One tyrosine gives this site its character: an aromatic ring with a polar hydroxyl group, set on the target between greasy neighbours and a patch of acids. The target is the regulatory protein RecX from Thermotogaceae, possibly just one domain of it; RecX proteins are best known for restraining the recombinase RecA. The binder is a 94-residue miniprotein built from helices.

Target: MEKKNDDFQKALNYAKRLIRFRSRSRKEMEEKLILKGFHQDIIQRILELLEKSGYVDDEKFAYLYAYDMLTVHGYGPYRIKSKLKELKVEDYIIDDALERIMKEVDLFQIMEKTVKLHRIDRKKIGDFLYRRGFPGELIRMFDIEGGANR
Starting binder: SKTPEEKVLDKAEKVLDRMNFKGRLAAMLAKQLIRYAVKKMFENKLTLKQIEDVLEDVDGLDVDEIMKILLEAAKENPGIGGAKKYKPRKRRRR

Co-folded model of the target and the binder:
């Protein structure tokens, strides 16, 4: 009994240190706690506590991550979704976040800004934007309008 | 109560309602793309009727064919020689 209370506090301290470095999905946090060797009952109590306190929130994590990747780093929706899947966020949460962001931002303007910032040669704009995860149909429209007018 | 532009955007989205997408993200992006195309047609001074004619011409086509036609319609306009009219495409039997 005393040993389990000490293990809970150790697990909580470890989880707080992980969050201090960066936000984490619920599943990523669970995997880290399992790898560290904590009991499953302690892990579930920690995850519930972190969720109730707002320190773990996959909906918020996905939204903030996707918004930053799109607006600050100029990555497109397909690459953002791939990265969030690697971070163990559920597909429906990722899609909800991307749907919300697409109501708030203009993908065409983000593509323009990103191409200008990286000074991409006109012949390479399509490949550049495709590799960054923008949809091919939008790239074709962007290339015709932006490229043709210089 | 809706503006003419909003009515045209609604019509454009209905073209997409008849299509099967490979998931929710693909459907979201198709809606963004058709809205962009319609906005570009307005920016390039196509009339409401010209835009509606384009939307009727693309009804029932594949997403790739729709986007090709919309890109050509948006590209055709700003006239070095003056305003250009959208040229209707031959319809394909599919």

The tyrosine is the target's Y78. Beside it lie P77 and P135, the acids D95, D96 and E99, and a greasy stretch that includes M102, L138 and M141. The starting binder meets this surface mostly with helix 2: R24 faces the acids, L25, M28 and L29 cover the middle, and L33 and Y36 reach the far side. Nothing here comes from the lab: the structures are modelled, and each effect is called from a prediction model's own rating of the interface. Every step below is compared with the current lead, which at first is the starting binder.

Q: Would one anticipate the K7E variant to bind the target less well than the current lead?

A: No, comparable binding is anticipated, so the lead stays as it was. K7 sits on the binder's helix 1 and has no steady contact with the target, and neither does E7. The swap reverses a charge, but out of reach of the interface. The binder's M28 picks up the target's L98, a small change that goes with no predicted gain.

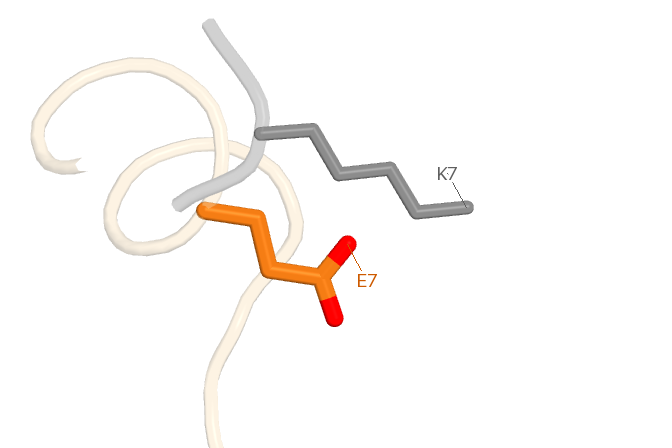
K7E on the binder, with the old side chain in gray and the new one in orange; target residues would be blue, but none is close enough to be drawn. These views use one predicted model apiece and draw its polar contacts as dashes; the discussion ignores those that don't recur across predictions.

Q: Categorise Q32L/Y36W: affinity-enhancing, affinity-reducing or affinity-neutral.

A: Affinity-neutral, by prediction, and the lead is unchanged. Both positions are on helix 2. Q32 hydrogen-bonds to the backbone of the target's M102 and rests against that residue; L32 gives this up for light touches on L107 and L138. Y36 packs against F108 and M141, and W36 keeps both while adding I144 and E145, with a hydrogen bond to E145. Perhaps the larger aromatic offsets what the leucine loses, though the pair can't be separated.

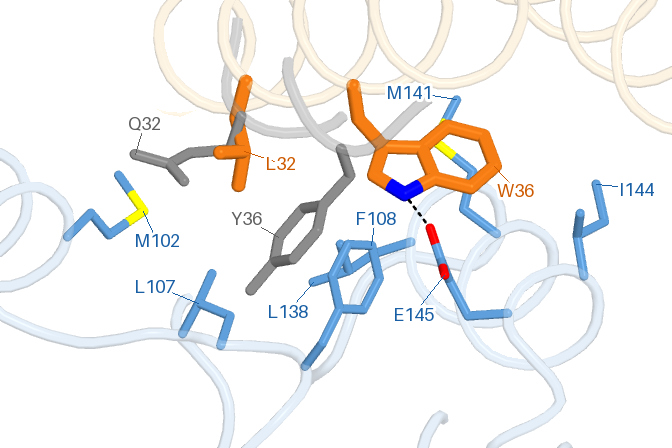
Q32L/Y36W on the binder, near the target's M102, L107, F108, L138, M141, I144 and E145.

Q: Could you give me your best estimate of whether M28A/L33I strengthens, weakens or preserves binding to the target?

A: Preserves it, by this estimate, and the lead carries on unaltered. On helix 2, M28 lies against the target's D95, E99 and M102; A28 is much shorter and keeps only E99 and M102. L33 and I33 both pack on E137 and L138, as one might infer from two greasy side chains of equal size. Nearby, the binder's Q32 trades its packing on M102 for hydrogen bonds to the backbone of V105 and L107, while R24 no longer packs on D95.

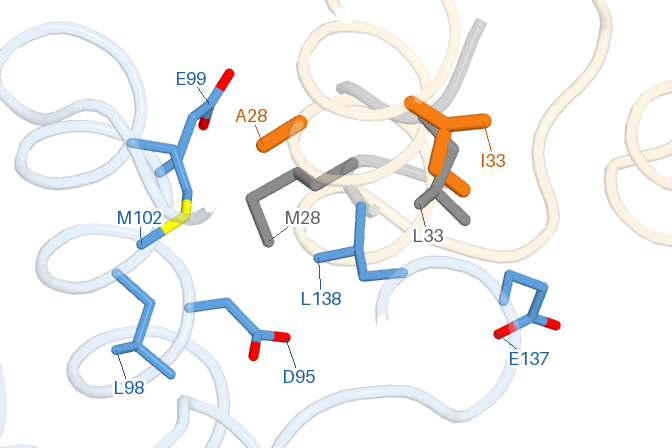
M28A/L33I on the binder, near the target's D95, L98, E99, M102, E137 and L138.

Q: Is the A26Y/K75F variant going to bind the target worse?

A: Yes, worse, according to the prediction, so the lead is kept. A26, on helix 2, only brushes the target's Y78, and K75, on helix 4, packs on I144. With both swaps in place the model doesn't settle on a placement it trusts, so there are no new contacts to read. Two large aromatic rings replacing a small alanine and a charged lysine may be hard to accommodate, but which of them does the harm is unknown.

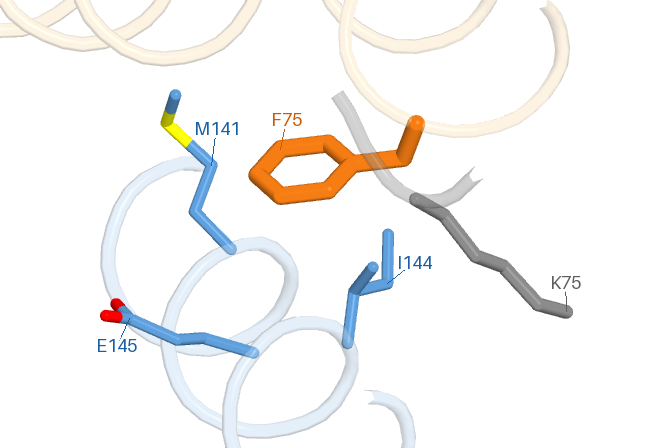
K75F on the binder, near the target's M141, I144 and E145.

Q: What would you expect if R24V/Q32I were applied to the binder and then tested against the target?

A: Expect a large drop in predicted binding; the lead remains in place. On helix 2, R24 packs on the target's D95 and D96 and forms salt bridges with D96 and E99, while Q32 hydrogen-bonds to the backbone of M102. Valine and isoleucine can do neither job with their side chains. Again the model offers no dependable pose, so the new contacts stay unknown. The likeliest reading is that an acidic patch is left without its positive partner, but the two swaps came together and share the blame.

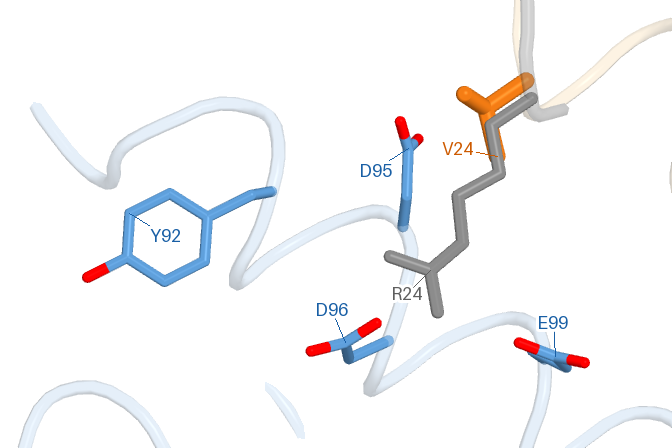
R24V on the binder, near the target's Y92, D95, D96 and E99.

Q: What happens to affinity for the target when G23S/L29W is introduced into the binder?

A: Affinity rises, in the prediction, and this variant becomes the current lead. G23 is in the loop before helix 2 and touches nothing on the target, before or after. At position 29, on helix 2, leucine packs on the target's Y78, M102 and P135. W29 keeps Y78 and P135, lets go of M102, reaches E137 and L138, and adds a hydrogen bond to Y78. A side chain that is both broad and able to hydrogen-bond plausibly suits this spot. Q32 also now bonds to the backbone of V105 and L107. Still, the credit belongs to the pair.

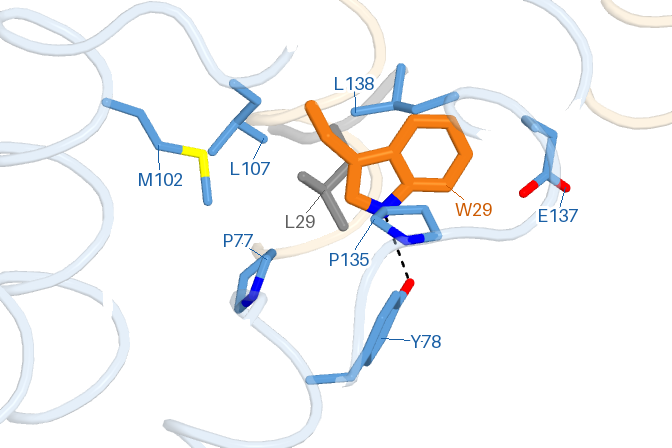
L29W on the binder, near the target's P77, Y78, M102, L107, P135, E137 and L138.

Q: Would one anticipate the T3S/W29N variant to bind the target less well than the current lead?

A: No; one would anticipate better binding, and the lead passes to this variant. T3 is in a loop away from the target, and S3 is no closer. N29 is far smaller than W29: it keeps the hydrogen bond to the target's Y78 and the packing on P135, but drops E137, L138 and its packing on Y78. Elsewhere the binder's L33 gains F108, K39 forms a salt bridge with D106, and D64 no longer sits close to the like-charged E137. Easing that repulsion may help, though the contacts don't single out one cause, and the two swaps arrived together.

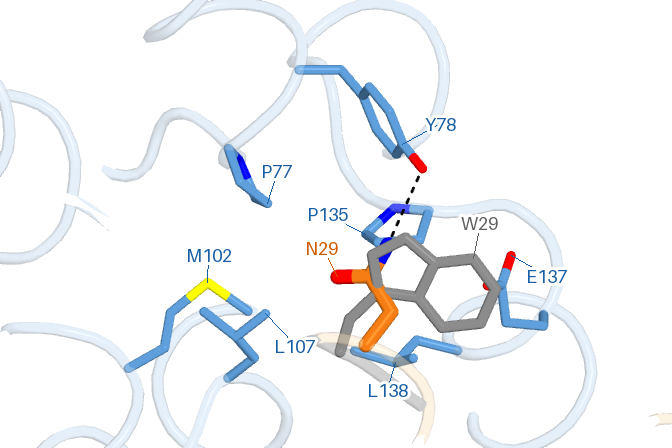
W29N on the binder, near the target's P77, Y78, M102, L107, P135, E137 and L138.

Q: Categorise L33R: affinity-enhancing, affinity-reducing or affinity-neutral.

A: Affinity-reducing, and strongly so, by prediction; the lead holds. L33, on helix 2, packs on the target's F108, E137, L138 and M141. R33 keeps E137 and M141 but loses F108 and L138, the whole pose shifts, and the binder's L71 comes away from M141. This swap was made alone, so the predicted loss is its own. The probable reason is a charged side chain placed among greasy ones, where even the nearby acid E137 doesn't make up for it.

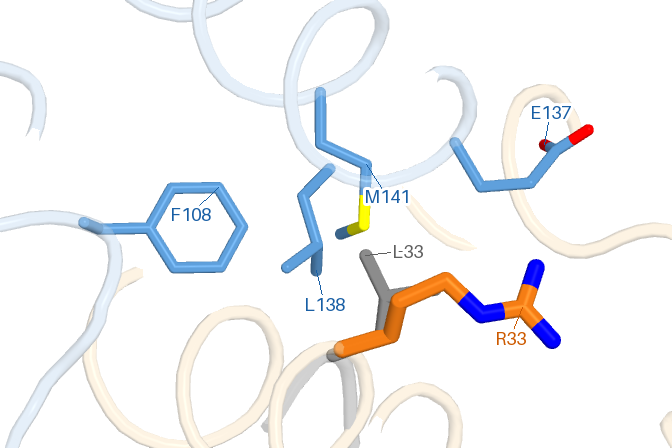
L33R on the binder, near the target's F108, E137, L138 and M141.

Q: Could you give me your best estimate of whether N29F/K39R strengthens, weakens or preserves binding to the target?

A: Preserves it, by this estimate, so the lead doesn't change. F29 loses the hydrogen bond to the target's Y78 but spreads over P77, Y78, M102, L107, P135 and L138. At position 39, also on helix 2, arginine keeps lysine's positive charge and its salt bridge with D106. It may be that the wide greasy contact of phenylalanine makes up for the missing hydrogen bond.

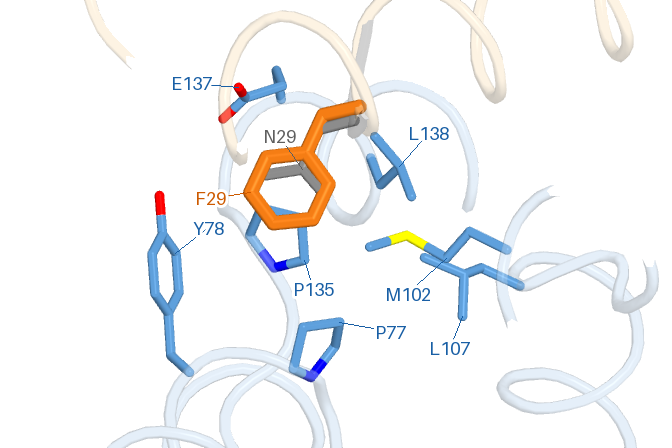
N29F on the binder, near the target's P77, Y78, M102, L107, P135, E137 and L138.

Q: Is the K49E variant going to bind the target worse?

A: No, better, and by a wide margin in the prediction; it becomes the current lead. Yet position 49, on helix 3, has no steady contact with the target as lysine or as glutamate. What changes is nearby: the binder's L46 now packs on M141 and E145, and Q50 on I144. In exchange, L33 lets go of F108, L71 of M141, and K39 loses its salt bridge with D106. The reversed charge may influence how this part of the binder settles, but the contacts don't explain so large an effect.

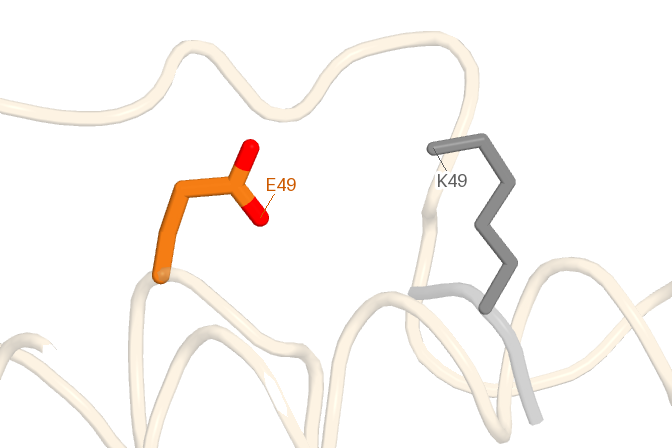
K49E on the binder, with the old binder laid onto the new pose; no target residue is close enough to be drawn.

Q: What would you expect if K39V/V58A were applied to the binder and then tested against the target?

A: Expect binding to be far weaker, the model predicts, and the lead stays put. K39 only grazes the target's D106 and Q109, and V39 reaches nothing. V58, in a loop, packs on E137, while the smaller A58 has no steady contact. The binder's L46 loses M141 and E145, and Y36 loses its hydrogen bond to E145; new packing by M67 and L71 doesn't offset this. Lost size at 58 and lost charge at 39 are both plausible causes, and this step can't tell them apart.

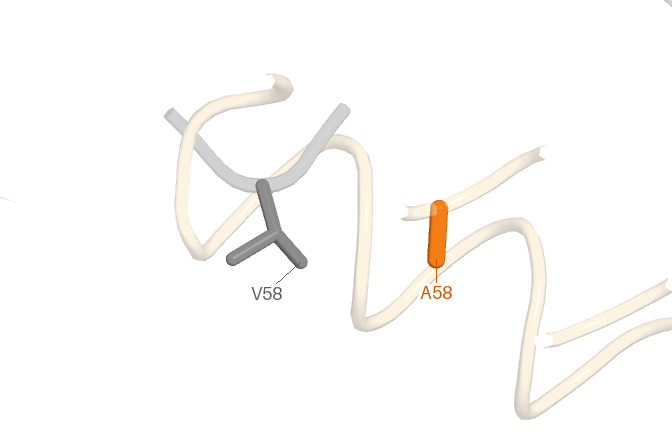
V58A on the binder, with the old binder laid onto the new pose; no target residue is close enough to be drawn.

Q: What happens to affinity for the target when R24F/M28F is introduced into the binder?

A: Affinity falls, the model predicts, and the lead is retained. F24 still packs on the target's D95 and adds L98 and E99, but the salt bridges of R24 with D96 and E99 are gone. F28 keeps M102 and gains L107, while giving up D95, L98 and E99. Q32 also loses its hydrogen bond to the backbone of M102. The missing positive charge beside the acids is a likely contributor, though the second swap may matter too.

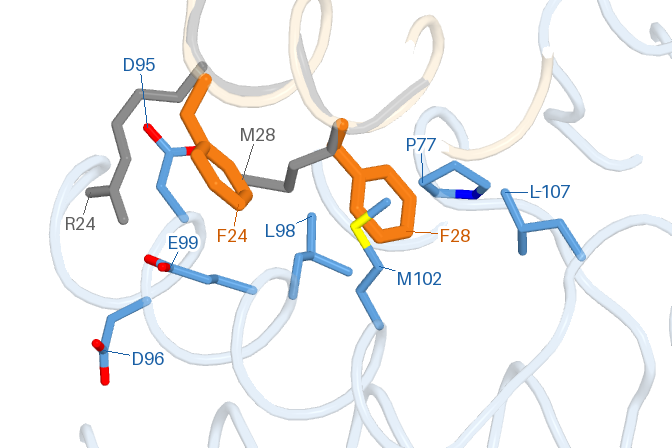
R24F/M28F on the binder, near the target's P77, D95, D96, L98, E99, M102 and L107.

Q: Would one anticipate the N29V/Q50M variant to bind the target less well than the current lead?

A: Yes, the prediction is for a much poorer binder, and the lead survives. V29 still packs on the target's P135 but has no hydrogen bond to Y78. On helix 3, Q50 packs on I144, and M50 has no steady contact. The binder's Y36 and L46 both lose M141, and K40 loses E145. Valine may fall between two stools, with neither asparagine's polarity nor phenylalanine's breadth, but Q50M could be equally responsible.

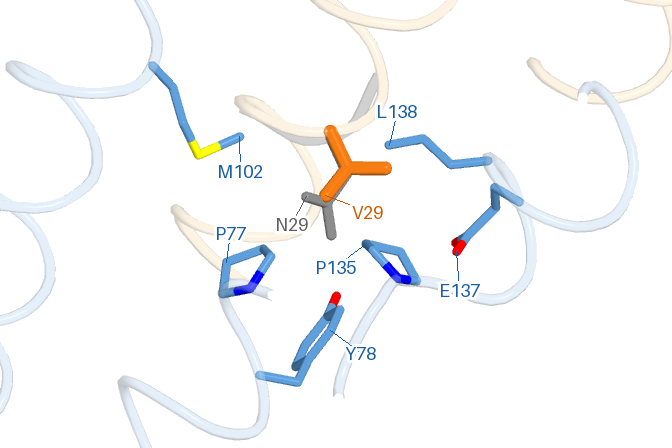
N29V on the binder, near the target's P77, Y78, M102, P135, E137 and L138.

Q: Categorise M28A: affinity-enhancing, affinity-reducing or affinity-neutral.

A: Affinity-neutral, by prediction, with the lead unchanged. M28 packs on the target's D95, L98, E99 and M102, and the short A28 keeps only M102. The binder's neighbouring L25 picks up L98, which may cover part of the loss. Made alone, this swap suggests that the methionine's extra reach counts for little.

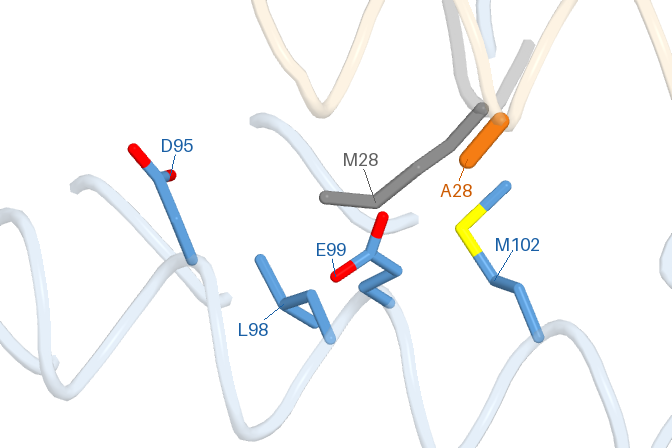
M28A on the binder, near the target's D95, L98, E99 and M102.

Q: Could you give me your best estimate of whether L33A/K39R strengthens, weakens or preserves binding to the target?

A: Weakens, by this estimate, so the lead stands. L33 packs on the target's E137, L138 and M141, whereas A33 barely reaches them. R39 does gain a salt bridge with D106, and the binder's A37 now packs on M141. The shrunken greasy side chain is the likelier culprit, since K39R sat in a predicted-neutral pair earlier, but that was in a different lead.

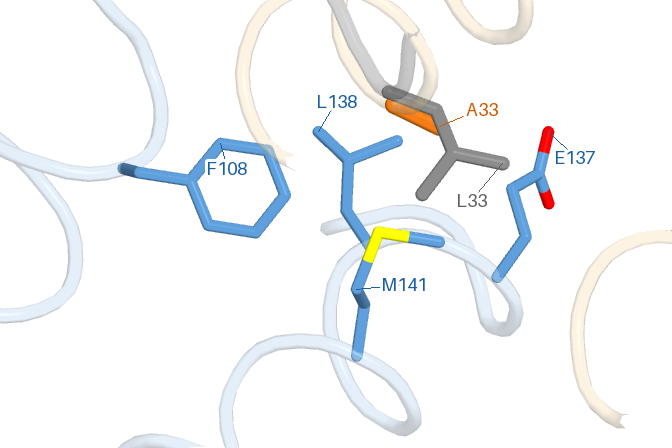
L33A on the binder, near the target's F108, E137, L138 and M141.

The overall best is therefore the K49E variant, which differs from the starting binder by T3S, G23S, L29N and K49E. Its predicted binding is far stronger than the start's, and the model is confident of its interface.

Final binder: SKSPEEKVLDKAEKVLDRMNFKSRLAAMNAKQLIRYAVKKMFENKLTLEQIEDVLEDVDGLDVDEIMKILLEAAKENPGIGGAKKYKPRKRRRR

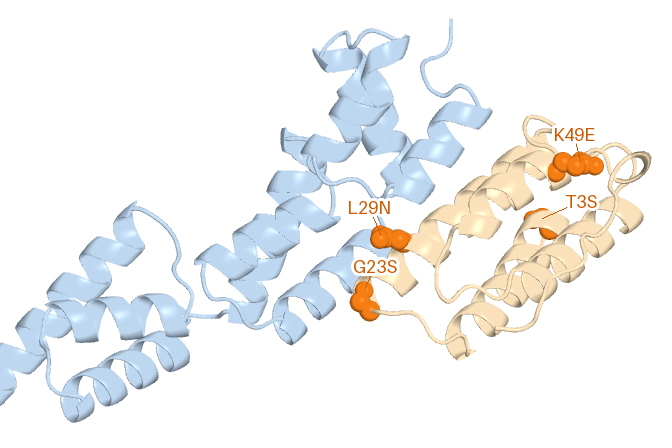
The whole final complex, with the target in pale blue, the binder in pale orange, and the side chains that differ from the start as orange spheres.

So what does this target want? The predictions favor a helix 2 that carries most of the interface. Position 24 should be positive, to answer the target's D95, D96 and E99; both swaps to a greasy residue there came in pairs that the model predicts to be worse. Position 33 wants a mid-sized greasy side chain: isoleucine looked tolerable beside M28A, while arginine alone was strongly disfavored and alanine fared poorly in a pair. Position 29 favors asparagine, which hydrogen-bonds to Y78; phenylalanine seems an acceptable stand-in, and valine a risky one.

Position 28 is forgiving, as alanine does about as well as methionine in the predictions. Position 36 suits an aromatic residue that can reach F108, M141 and E145. Q32 hydrogen-bonds to the target's backbone in the final model, but its own importance is unsettled: one pair replacing it was neutral, another far worse. On the far side, K40 pairs with E145, and L46, Q50, V54 and V58 add packing. V58 and Q50 are safest left alone, since each was changed only in a pair predicted to be far worse.

The things to avoid are a charge at position 33, the loss of the positive charge at 24, and bulky aromatics at 26 and 75 together. Finally, glutamate at 49 is strongly favored although it touches nothing on the target, a reminder that a residue outside the interface can still matter to the prediction.